Swapping Side Chains in a Helical Minibinder Against a 14-3-3 Protein

The target was a 14-3-3 domain-containing protein from the green alga Gonium pectorale; the sequence used may be only one domain of it. Proteins of this family are best known for recognizing phosphorylated partners.

Target sequence: MKADCYRYLAEYKVDVAKQAAVNQALAAYTSAQEMANHLPTTNPVRLGLSLNFSVFWYSIMDEPLMACAVARSAYDQALGDLDTLNNDNYKDTAIIMMTLRNNLEQWISEMKGDDDANS

The site on the target was built mostly from helices. Much of it was nonpolar, with Ala21, Val22, Ala25, Met35, Val45, Leu49, Val55, Phe56 and Ile60 among its residues. Polar groups were scattered between them, including Tyr29, Ser31, Asn43, Asn52 and Asn89, along with two charged residues, Lys18 and Asp92.

The binder was a minibinder of 73 residues whose two helices both met the target.

Starting binder: QDPSRLDDEELQRRVAKKFREANEAALEIALMILEDKLEDGDEEDDDDDDEEHIFEFVELNERIYDFASPYAR

This is the structural model for those sequences.
């Protein structure tokens, strides 16, 4: 009886600590993204931040819709501004954009595959 | 300081620093998840997929940080 209560309390405390860490990481990513919005949409640091934030949503948060939203926004904005690239950055920008697109295609396919398997 | 008045190199450097801070916070969560799975041990046998995703995040985080390092200088 008391052992069951202690187990529930321990699980509750772990959930609270995990939620606090999640809130800290989300606040940090959001703050970084707000500052990065002042960089060009094709800037490799801006794109890399969006890539890593989207993978955080997908792999850590288990939120594939949020992951797709972040990755799609970054990809589409950079795609629309490709004529602003300079030669020093184009390779880095292209690699990150391709990774964003590949992740999106994979994540969307996995969400559709799960629905088909269950139906 | 107003980010809209900084040149792109200084702004890029500051974003790379904030990016590192966010990645360190996210890595801490990844380590919490790994630690929980090791304590549970053998509750469910499909844990390999979750561990693979977390290792992929850690690897990506290191590659993206290394990728941004020249820009943060």
């Amino acid at each position: 009886m008391k052992a069951d209560c202690y187990r529930y309390l321990a699980e509750y405390k772990v959930d609270v600590a995990k939620q606090a860490a999640v809130n800290q990481a989300l606040a940090a990513y959001t703050s970084a993204q707000e500052m990065a919005n002042h960089l060009p949409t094709t800037n490799p640091v801006r794109l890399g931040l969006s890539l890593n934030f989207s993978v955080f949503w997908y792999s850590i948060m288990d939120e594939p819709l949020m992951a797709c939203a972040v990755a799609r926004s970054a990809y589409d904005q950079a795609l629309g501004d490709l004529d602003t690239l300079n030669n020093d950055n184009y390779k880095d920008t292209a690699i990150i954009m391709m990774t964003l697109r590949n992740n999106l295609e994979q994540w969307i396919s996995e969400m559709k595959g799960d629905d088909d398997a269950n139906s | 300081q107003d980010p809209s008045r900084l040149d792109d190199e200084e702004l890029q450097r500051r974003v790379a620093k904030k990016f590192r801070e966010a990645n360190e916070a996210a890595l801490e969560i990844a380590l919490m998840i790994l630690e929980d799975k090791l304590e549970d041990g053998d509750e469910e046998d499909d844990d390999d997929d979750d561990e693979e995703h977390i290792f992929e995040f850690v690897e990506l985080n290191e590659r993206i940080y290394d990728f941004a390092s020249p820009y943060a200088r």

In the starting model, binder helix 1 laid Leu11, Val15, Phe19, Ala22, Ala26 and Ile29 against the target, while helix 2 contributed Phe57, Leu60, Ile64, Phe67 and Tyr71. Structures and outcomes alike were computed from models of the complex, not measured, so whether any of these designs really binds is unknown. Each trial altered the template, meaning the best design so far, and the template changed only when a trial was predicted to improve on it.

Trial 1. The template was the starting design, and the swaps were Asp8Glu and Asn61Val. Asp8, in helix 1, had only grazed the target's Leu39, and Asn61, in helix 2, had only grazed its Asn52. The pair was predicted to bind better, and both swaps were carried forward. Glu8 now lay against the target's Pro40 and hydrogen-bonded to Asn43, while Val61 still made only slight contact with Asn52. The longer acidic side chain may have helped by reaching Asn43, although the trial did not separate the two swaps.

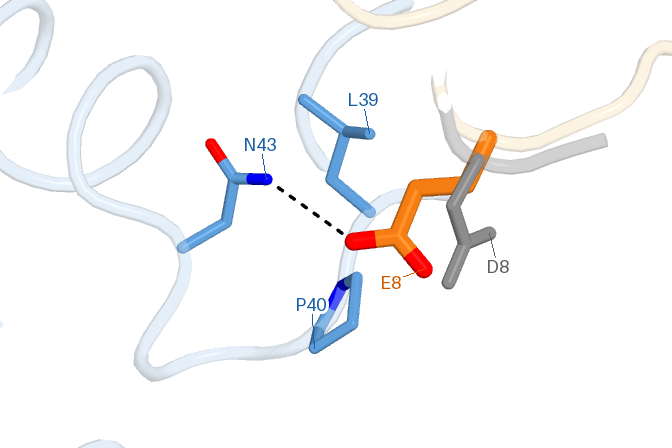
Asp8Glu, with the old side chain in gray, the new one in orange and the target's Leu39, Pro40 and Asn43 in blue. Here and below, any dashes link polar atoms that lie close in one sampled model; the text goes by what most predictions agree on, which may be fewer bonds.

Trial 2. Three swaps were made together: Asn23Tyr in helix 1, and Phe57Leu and Leu60Arg in helix 2. Asn23 had hydrogen-bonded to the target's Tyr29 and Asn52, Phe57 had rested on Val55, Phe56 and Ile60, and Leu60 had touched Val55. The set was predicted to be neutral, so the template stayed as it was. Tyr23 kept only a faint contact with Tyr29, Leu57 met Ser59 and Ile60, and Arg60 came just within reach of Asn103. The contacts looked poorer on balance, and they do not explain why the prediction held level.

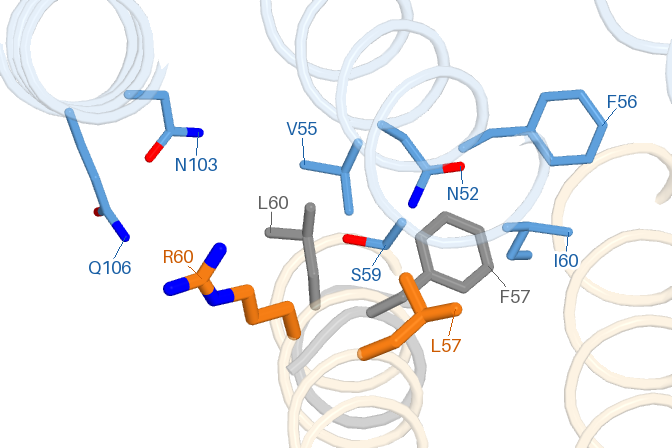
Phe57Leu and Leu60Arg, near the target's Val55, Phe56, Ser59, Ile60 and Asn103.

Trial 3. Here Glu28Asp was paired with Phe57Pro. Glu28, in helix 1, had only brushed the target's Gln24, whereas Phe57 had again covered Val55, Phe56 and Ile60. The modelled interaction became neither clearly stronger nor clearly weaker, and neither swap was kept. Asp28 and Pro57 both lacked lasting contact with the target, and the binder's Ala26 and Ile29 lost Phe56. In partial exchange, the binder's Phe55 met Ser59 and Leu60 met Ile60. These new nonpolar contacts may have offset some of the loss.

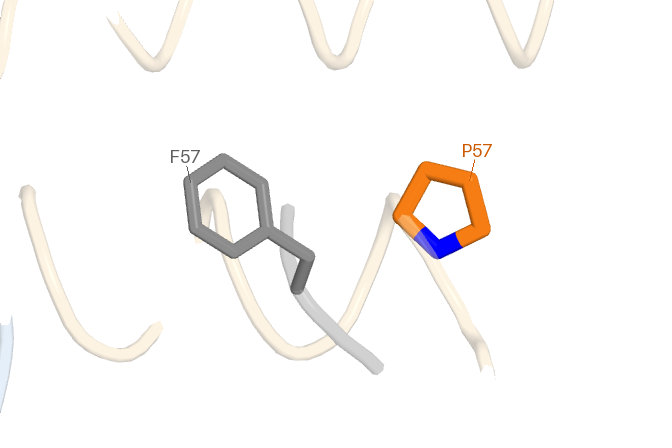
Phe57Pro, with the old binder laid onto the new pose; no target residue lies close enough to be drawn.

Trial 4. The swaps were Ala22Phe in helix 1 and Ile64Leu in helix 2. Ala22 had sat against the target's Ala28 and Tyr29, and Ile64 against Gly48, Leu51 and Asn52. Predicted affinity was essentially unchanged, and the template was retained. Phe22 spread over Ala25, Tyr29, Asn52, Phe53 and Phe56, while Leu64 kept Leu51 and Asn52. Elsewhere, the binder's Lys18 lost its hydrogen bond to Ser31 and Asn23 lost its bond to Tyr29. The larger aromatic surface may therefore have been paid for in lost polar contacts.

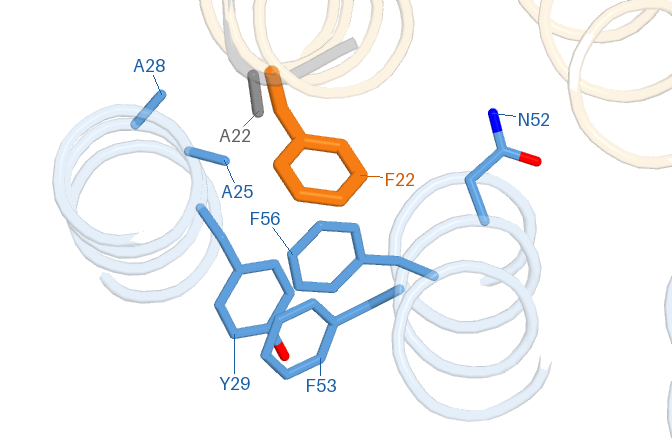
Ala22Phe, near the target's Ala25, Ala28, Tyr29, Asn52, Phe53 and Phe56.

Trial 5. Glu10Arg, in helix 1, was tried with Leu60Thr, in helix 2. Glu10 had made no lasting contact with the target, and Leu60 had rested on Val55. Together they were predicted to be neutral, and neither entered the template. Arg10 also stayed clear of the target, while Thr60 touched Leu51 instead of Val55. The binder's Lys18 lost its hydrogen bond to Ser31, and Met32 lost Ala21. A smaller, more polar side chain at position 60 seemed tolerable in this setting.

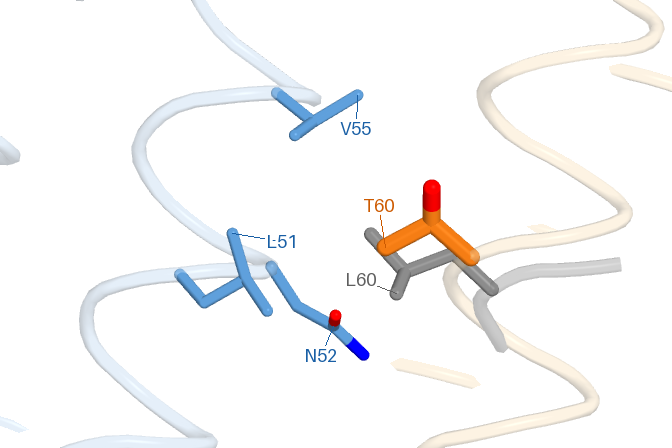
Leu60Thr, near the target's Leu51, Asn52 and Val55.

Trial 6. This trial combined Gln12Trp and Ile33Trp in helix 1 with His53Phe in helix 2. Gln12 had hydrogen-bonded to the target's Asn43 and lain against Val45, Ile33 had touched Ile60, and His53 had touched Ser59. The set was expected to reduce affinity by a large margin, and the template was left alone. The model did not settle on a trustworthy placement, so the new contacts cannot be read. Three larger or more nonpolar side chains arrived at once, and their added bulk may have been hard to fit, but no single swap can be blamed.

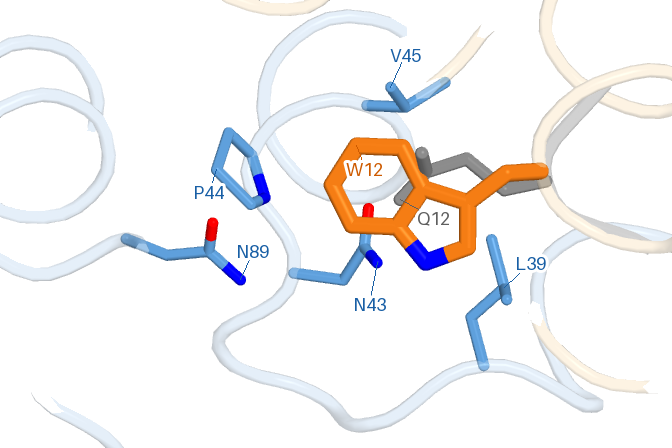
Gln12Trp, near the target's Leu39, Asn43, Pro44, Val45 and Asn89.

Trial 7. The swaps were Ala30Arg in helix 1, and Ile64Ala and Phe67Glu in helix 2. Ala30 had only skimmed the target's Ile60, Ile64 had met Gly48, Leu51 and Asn52, and Phe67 had met Asp92. The combination was predicted to be deleterious, and it was set aside. Arg30 did gain a hydrogen bond to Ser59 and a contact with Ile60, but Ala64 and Glu67 held nothing steadily. The likely cost was the nonpolar surface given up in helix 2, though the swaps were not tested apart.

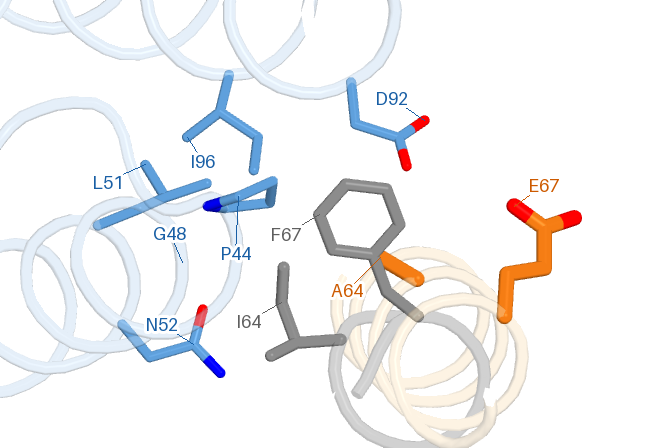
Ile64Ala and Phe67Glu, near the target's Pro44, Gly48, Leu51, Asn52, Asp92 and Ile96.

Trial 8. Two nonpolar residues of helix 1 were exchanged for others, Ile29Val and Ile33Leu. Ile29 had covered the target's Ala21, Val22, Phe56 and Ile60, and Ile33 had touched Ile60. The modelled interaction got stronger, and both swaps joined the template. Val29 kept Ala21, Val22 and Ile60 but gave up Phe56, and Leu33 still rested on Ile60. Nonpolar character was preserved at both positions, yet the listed contacts do not show where the gain came from.

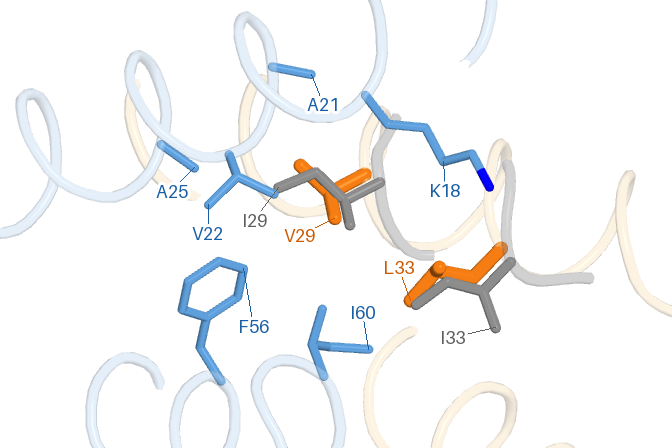
Ile29Val and Ile33Leu, near the target's Lys18, Ala21, Val22, Ala25, Phe56 and Ile60.

Trial 9. Phe19Leu, in helix 1, was joined by Leu60Tyr, in helix 2. Phe19 had lain against the target's Gly48, Leu49 and Asn52, and Leu60 against Leu51, Asn52 and Val55. No real change in affinity was predicted, and the template stood. Leu19 kept only Leu49, whereas Tyr60 held Leu51 and Val55, added Thr99 and hydrogen-bonded to Asn103. The polar reach of the tyrosine may have made up for the smaller side chain at position 19.

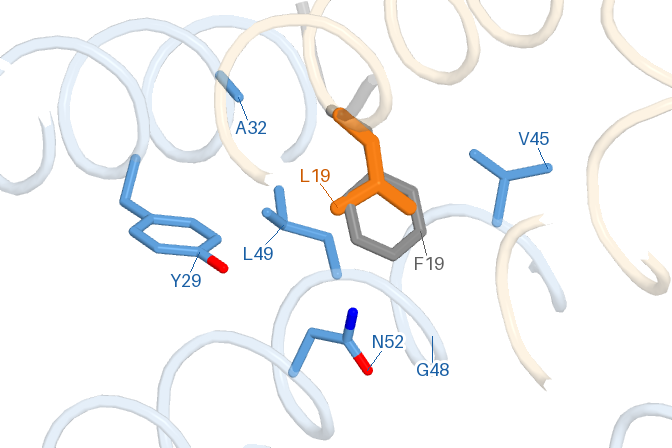
Phe19Leu, near the target's Tyr29, Ala32, Val45, Gly48, Leu49 and Asn52.

Trial 10. Gln1Ser and Glu44Asp were both made in loops of the binder, where neither original residue had a lasting contact with the target. The pair was predicted to be neutral, and the template was not altered. Ser1 and Asp44 were equally remote from the target, which would fit the flat result.

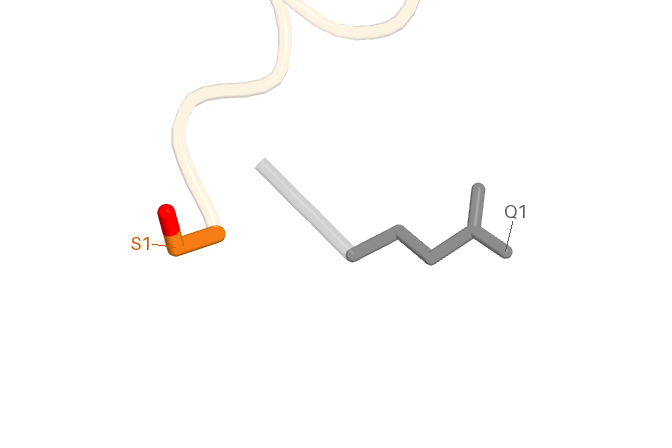
Gln1Ser, with the old binder laid onto the new pose; no target residue lies close enough to be drawn.

Trial 11. Gln1Ser appeared again, this time with Lys18Ala in helix 1. Gln1 was still free of the target, but Lys18 had hydrogen-bonded to Ser31 and lain along Ala32 and Met35. Binding was predicted to be about as good as before, and the swaps were not adopted. Ala18 kept only Ala32. The binder's lysine therefore seemed to add little that the model counted, despite its hydrogen bond.

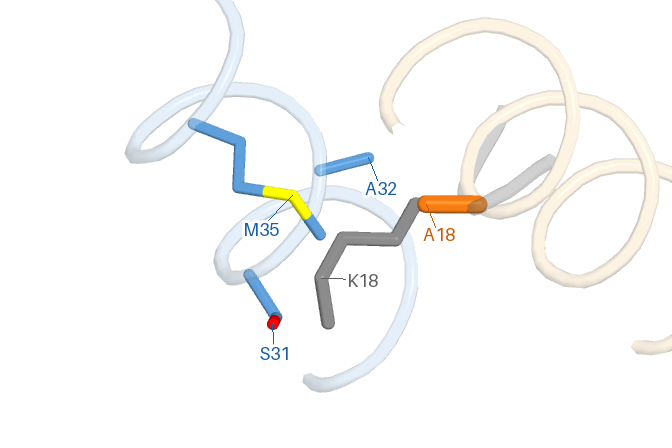
Lys18Ala, near the target's Ser31, Ala32 and Met35.

Trial 12. In helix 2, His53Arg was combined with Leu60Ser. His53 had touched the target's Ser59, and Leu60 had covered Leu51, Asn52 and Val55. The outcome was predicted to be level with the template, which was kept. Arg53 lay against Tyr58 and Ser59, its backbone hydrogen-bonding to Ser59, and Ser60 hydrogen-bonded to Asn52. New polar contacts may have balanced the nonpolar ones lost at position 60.

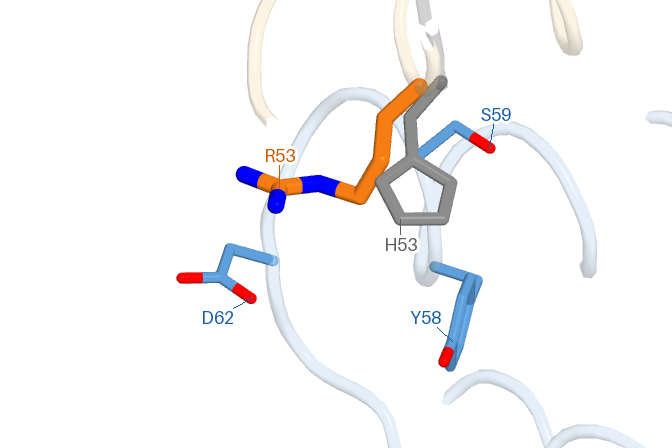
His53Arg, tried with Leu60Ser, near the target's Tyr58, Ser59 and Asp62.

Trial 13. His53Arg returned, now alongside Phe67Leu. His53 had its contact with the target's Ser59, while Phe67 had rested on Pro44, Asp92 and Ile96. The modelled interaction held steady, and the template did not change. Arg53 formed a salt bridge with Asp62, hydrogen-bonded to Tyr58 and touched Ser59; Leu67 made only slight contact with Asp92 and Ile96. The opposite charges of Arg53 and Asp62 suit each other, which may have offset the weaker contact at position 67.

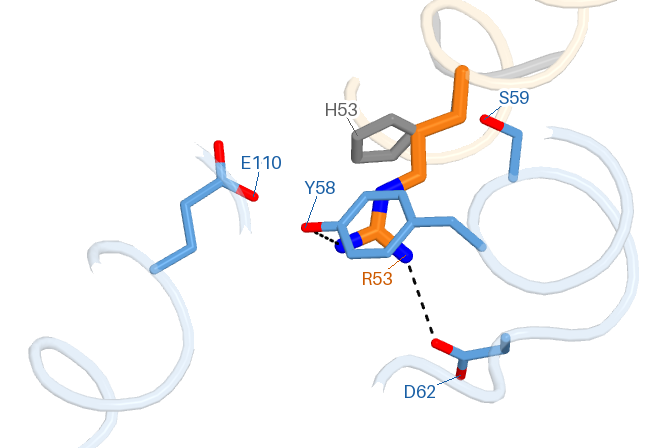
His53Arg, tried with Phe67Leu, near the target's Tyr58, Ser59, Asp62 and Glu110.

Trial 14. His53Arg was next paired with Arg73Gln, at the binder's last residue. His53 had touched the target's Ser59, and Arg73 had touched nothing on the target for long. The pair was predicted to be neutral and was not carried forward. Arg53 again formed a salt bridge with Asp62 and lay against Tyr58 and Ser59, while Gln73 stayed free. The contacts do not show why the added salt bridge brought no predicted gain.

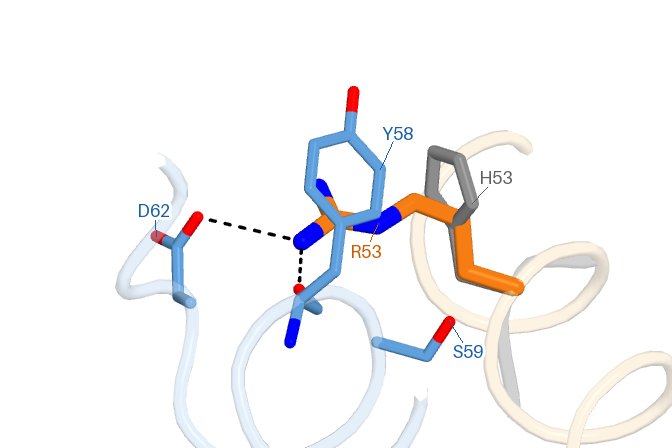
His53Arg, tried with Arg73Gln, near the target's Tyr58, Ser59 and Asp62.

Trial 15. Both swaps, Glu8Tyr and Phe19Leu, fell in helix 1. Glu8 had lain against the target's Pro40, and Phe19 against Gly48, Leu49 and Asn52. Predicted affinity stayed about where it was, and so did the template. Tyr8 covered Leu39 and Pro40 and hydrogen-bonded to Asn43, while Leu19 again kept only Leu49. Tyrosine, being both aromatic and polar, could serve position 8 in both ways, perhaps compensating for the smaller side chain at position 19.

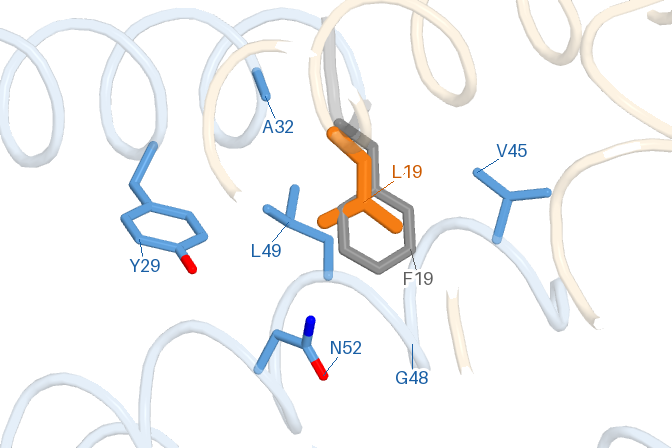
Phe19Leu, tried with Glu8Tyr, near the target's Tyr29, Ala32, Val45, Gly48, Leu49 and Asn52.

Trial 16. The swaps were Asn23Asp and Asp40Ala in helix 1, and Ile64Met in helix 2. Asn23 had hydrogen-bonded to the target's Tyr29 and Asn52, Asp40 had made no lasting contact, and Ile64 had rested on Asn52. This set was expected to enhance affinity by a large margin, and all three swaps entered the template. Asp23 kept both hydrogen bonds, Ala40 remained clear of the target, and Met64 met Gly48, Asn52 and Ile96. The long, nonpolar methionine may have contributed through its wider contact, but the trial does not isolate it.

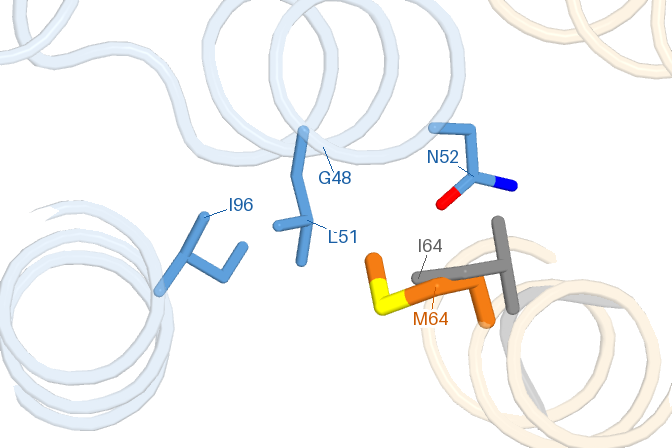
Ile64Met, near the target's Gly48, Leu51, Asn52 and Ile96.

Trial 17. Ala26Gly, in helix 1, was tried with Glu51Lys, in helix 2. Ala26 had lain against the target's Tyr29 and Phe56, and Glu51 had made no lasting contact. The pair was predicted to be neutral, and the template was kept. Gly26 only skimmed Ala25, Tyr29 and Phe56, Lys51 stayed free of the target, and the binder's Ile54 lost Ile60. Glycine has no side chain to offer, yet the thinner contact carried no clear predicted cost.

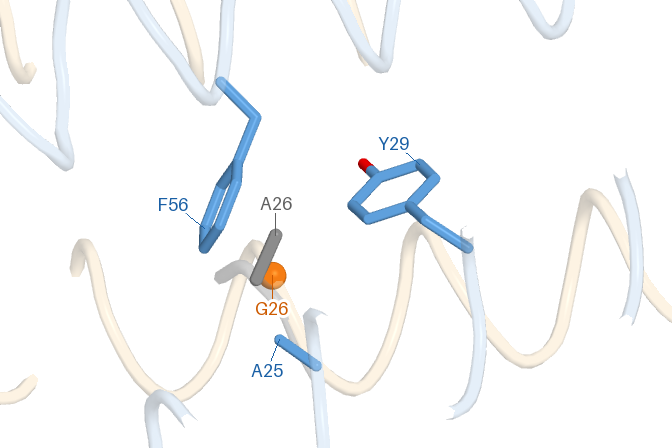
Ala26Gly, near the target's Ala25, Tyr29 and Phe56.

The overall best was therefore the design from trial 16. It carried Asp8Glu, Asn61Val, Ile29Val, Ile33Leu, Asn23Asp, Asp40Ala and Ile64Met, and was predicted to bind far better than the starting design.

Final binder: QDPSRLDEEELQRRVAKKFREADEAALEVALMLLEDKLEAGDEEDDDDDDEEHIFEFVELVERMYDFASPYAR

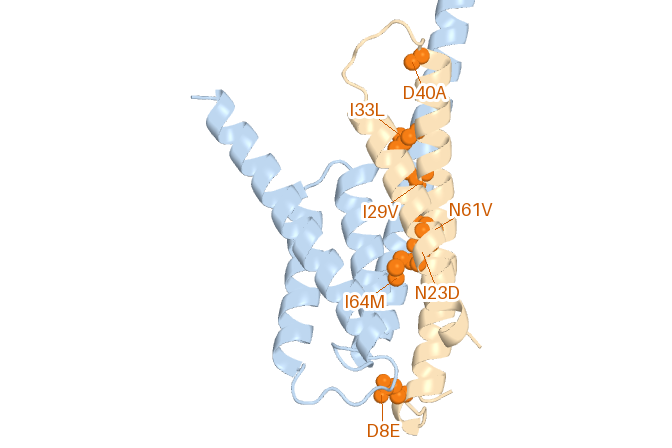
The whole final complex, with the target in pale blue, the binder in pale orange and the side chains that differ from the start as orange spheres.

What this target wants from a binder, as far as the predictions go, is two helices with nonpolar faces and a few well-placed polar groups. In helix 1, Leu11, Val15, Phe19, Val29 and Met32 supplied the nonpolar surface, with the small Ala22, Ala25 and Ala26 between them. In helix 2, that role fell to Phe57, Leu60, Met64 and Phe67. Position 64 favored a sizeable nonpolar side chain: leucine was neutral, methionine belonged to the most improved set and alanine to a worse one, always with companion swaps.

Among the polar positions, Glu8 and Gln12 both hydrogen-bonded to the target's Asn43, Asp23 to Tyr29 and Asn52, and Tyr71 to Asn89 and Asp92. The binder's Asp36 also paired with the oppositely charged Lys18 of the target. Position 8 favored a side chain that could reach Asn43, with glutamate in an improved set and tyrosine neutral.

Several positions were forgiving in the combinations tried. Position 60 accepted arginine, threonine, tyrosine and serine, and positions 18, 19, 22, 26 and 57 also took swaps without a clear predicted change. Arginine at position 53 gained contacts but no predicted advantage. The predictions advise against adding several bulky aromatic side chains at once, as at positions 12, 33 and 53, and against stripping nonpolar surface from positions 64 and 67 together, especially with an acidic residue near the target's Asp92. Because those swaps were made in groups, each warning applies to the combination more firmly than to any one residue.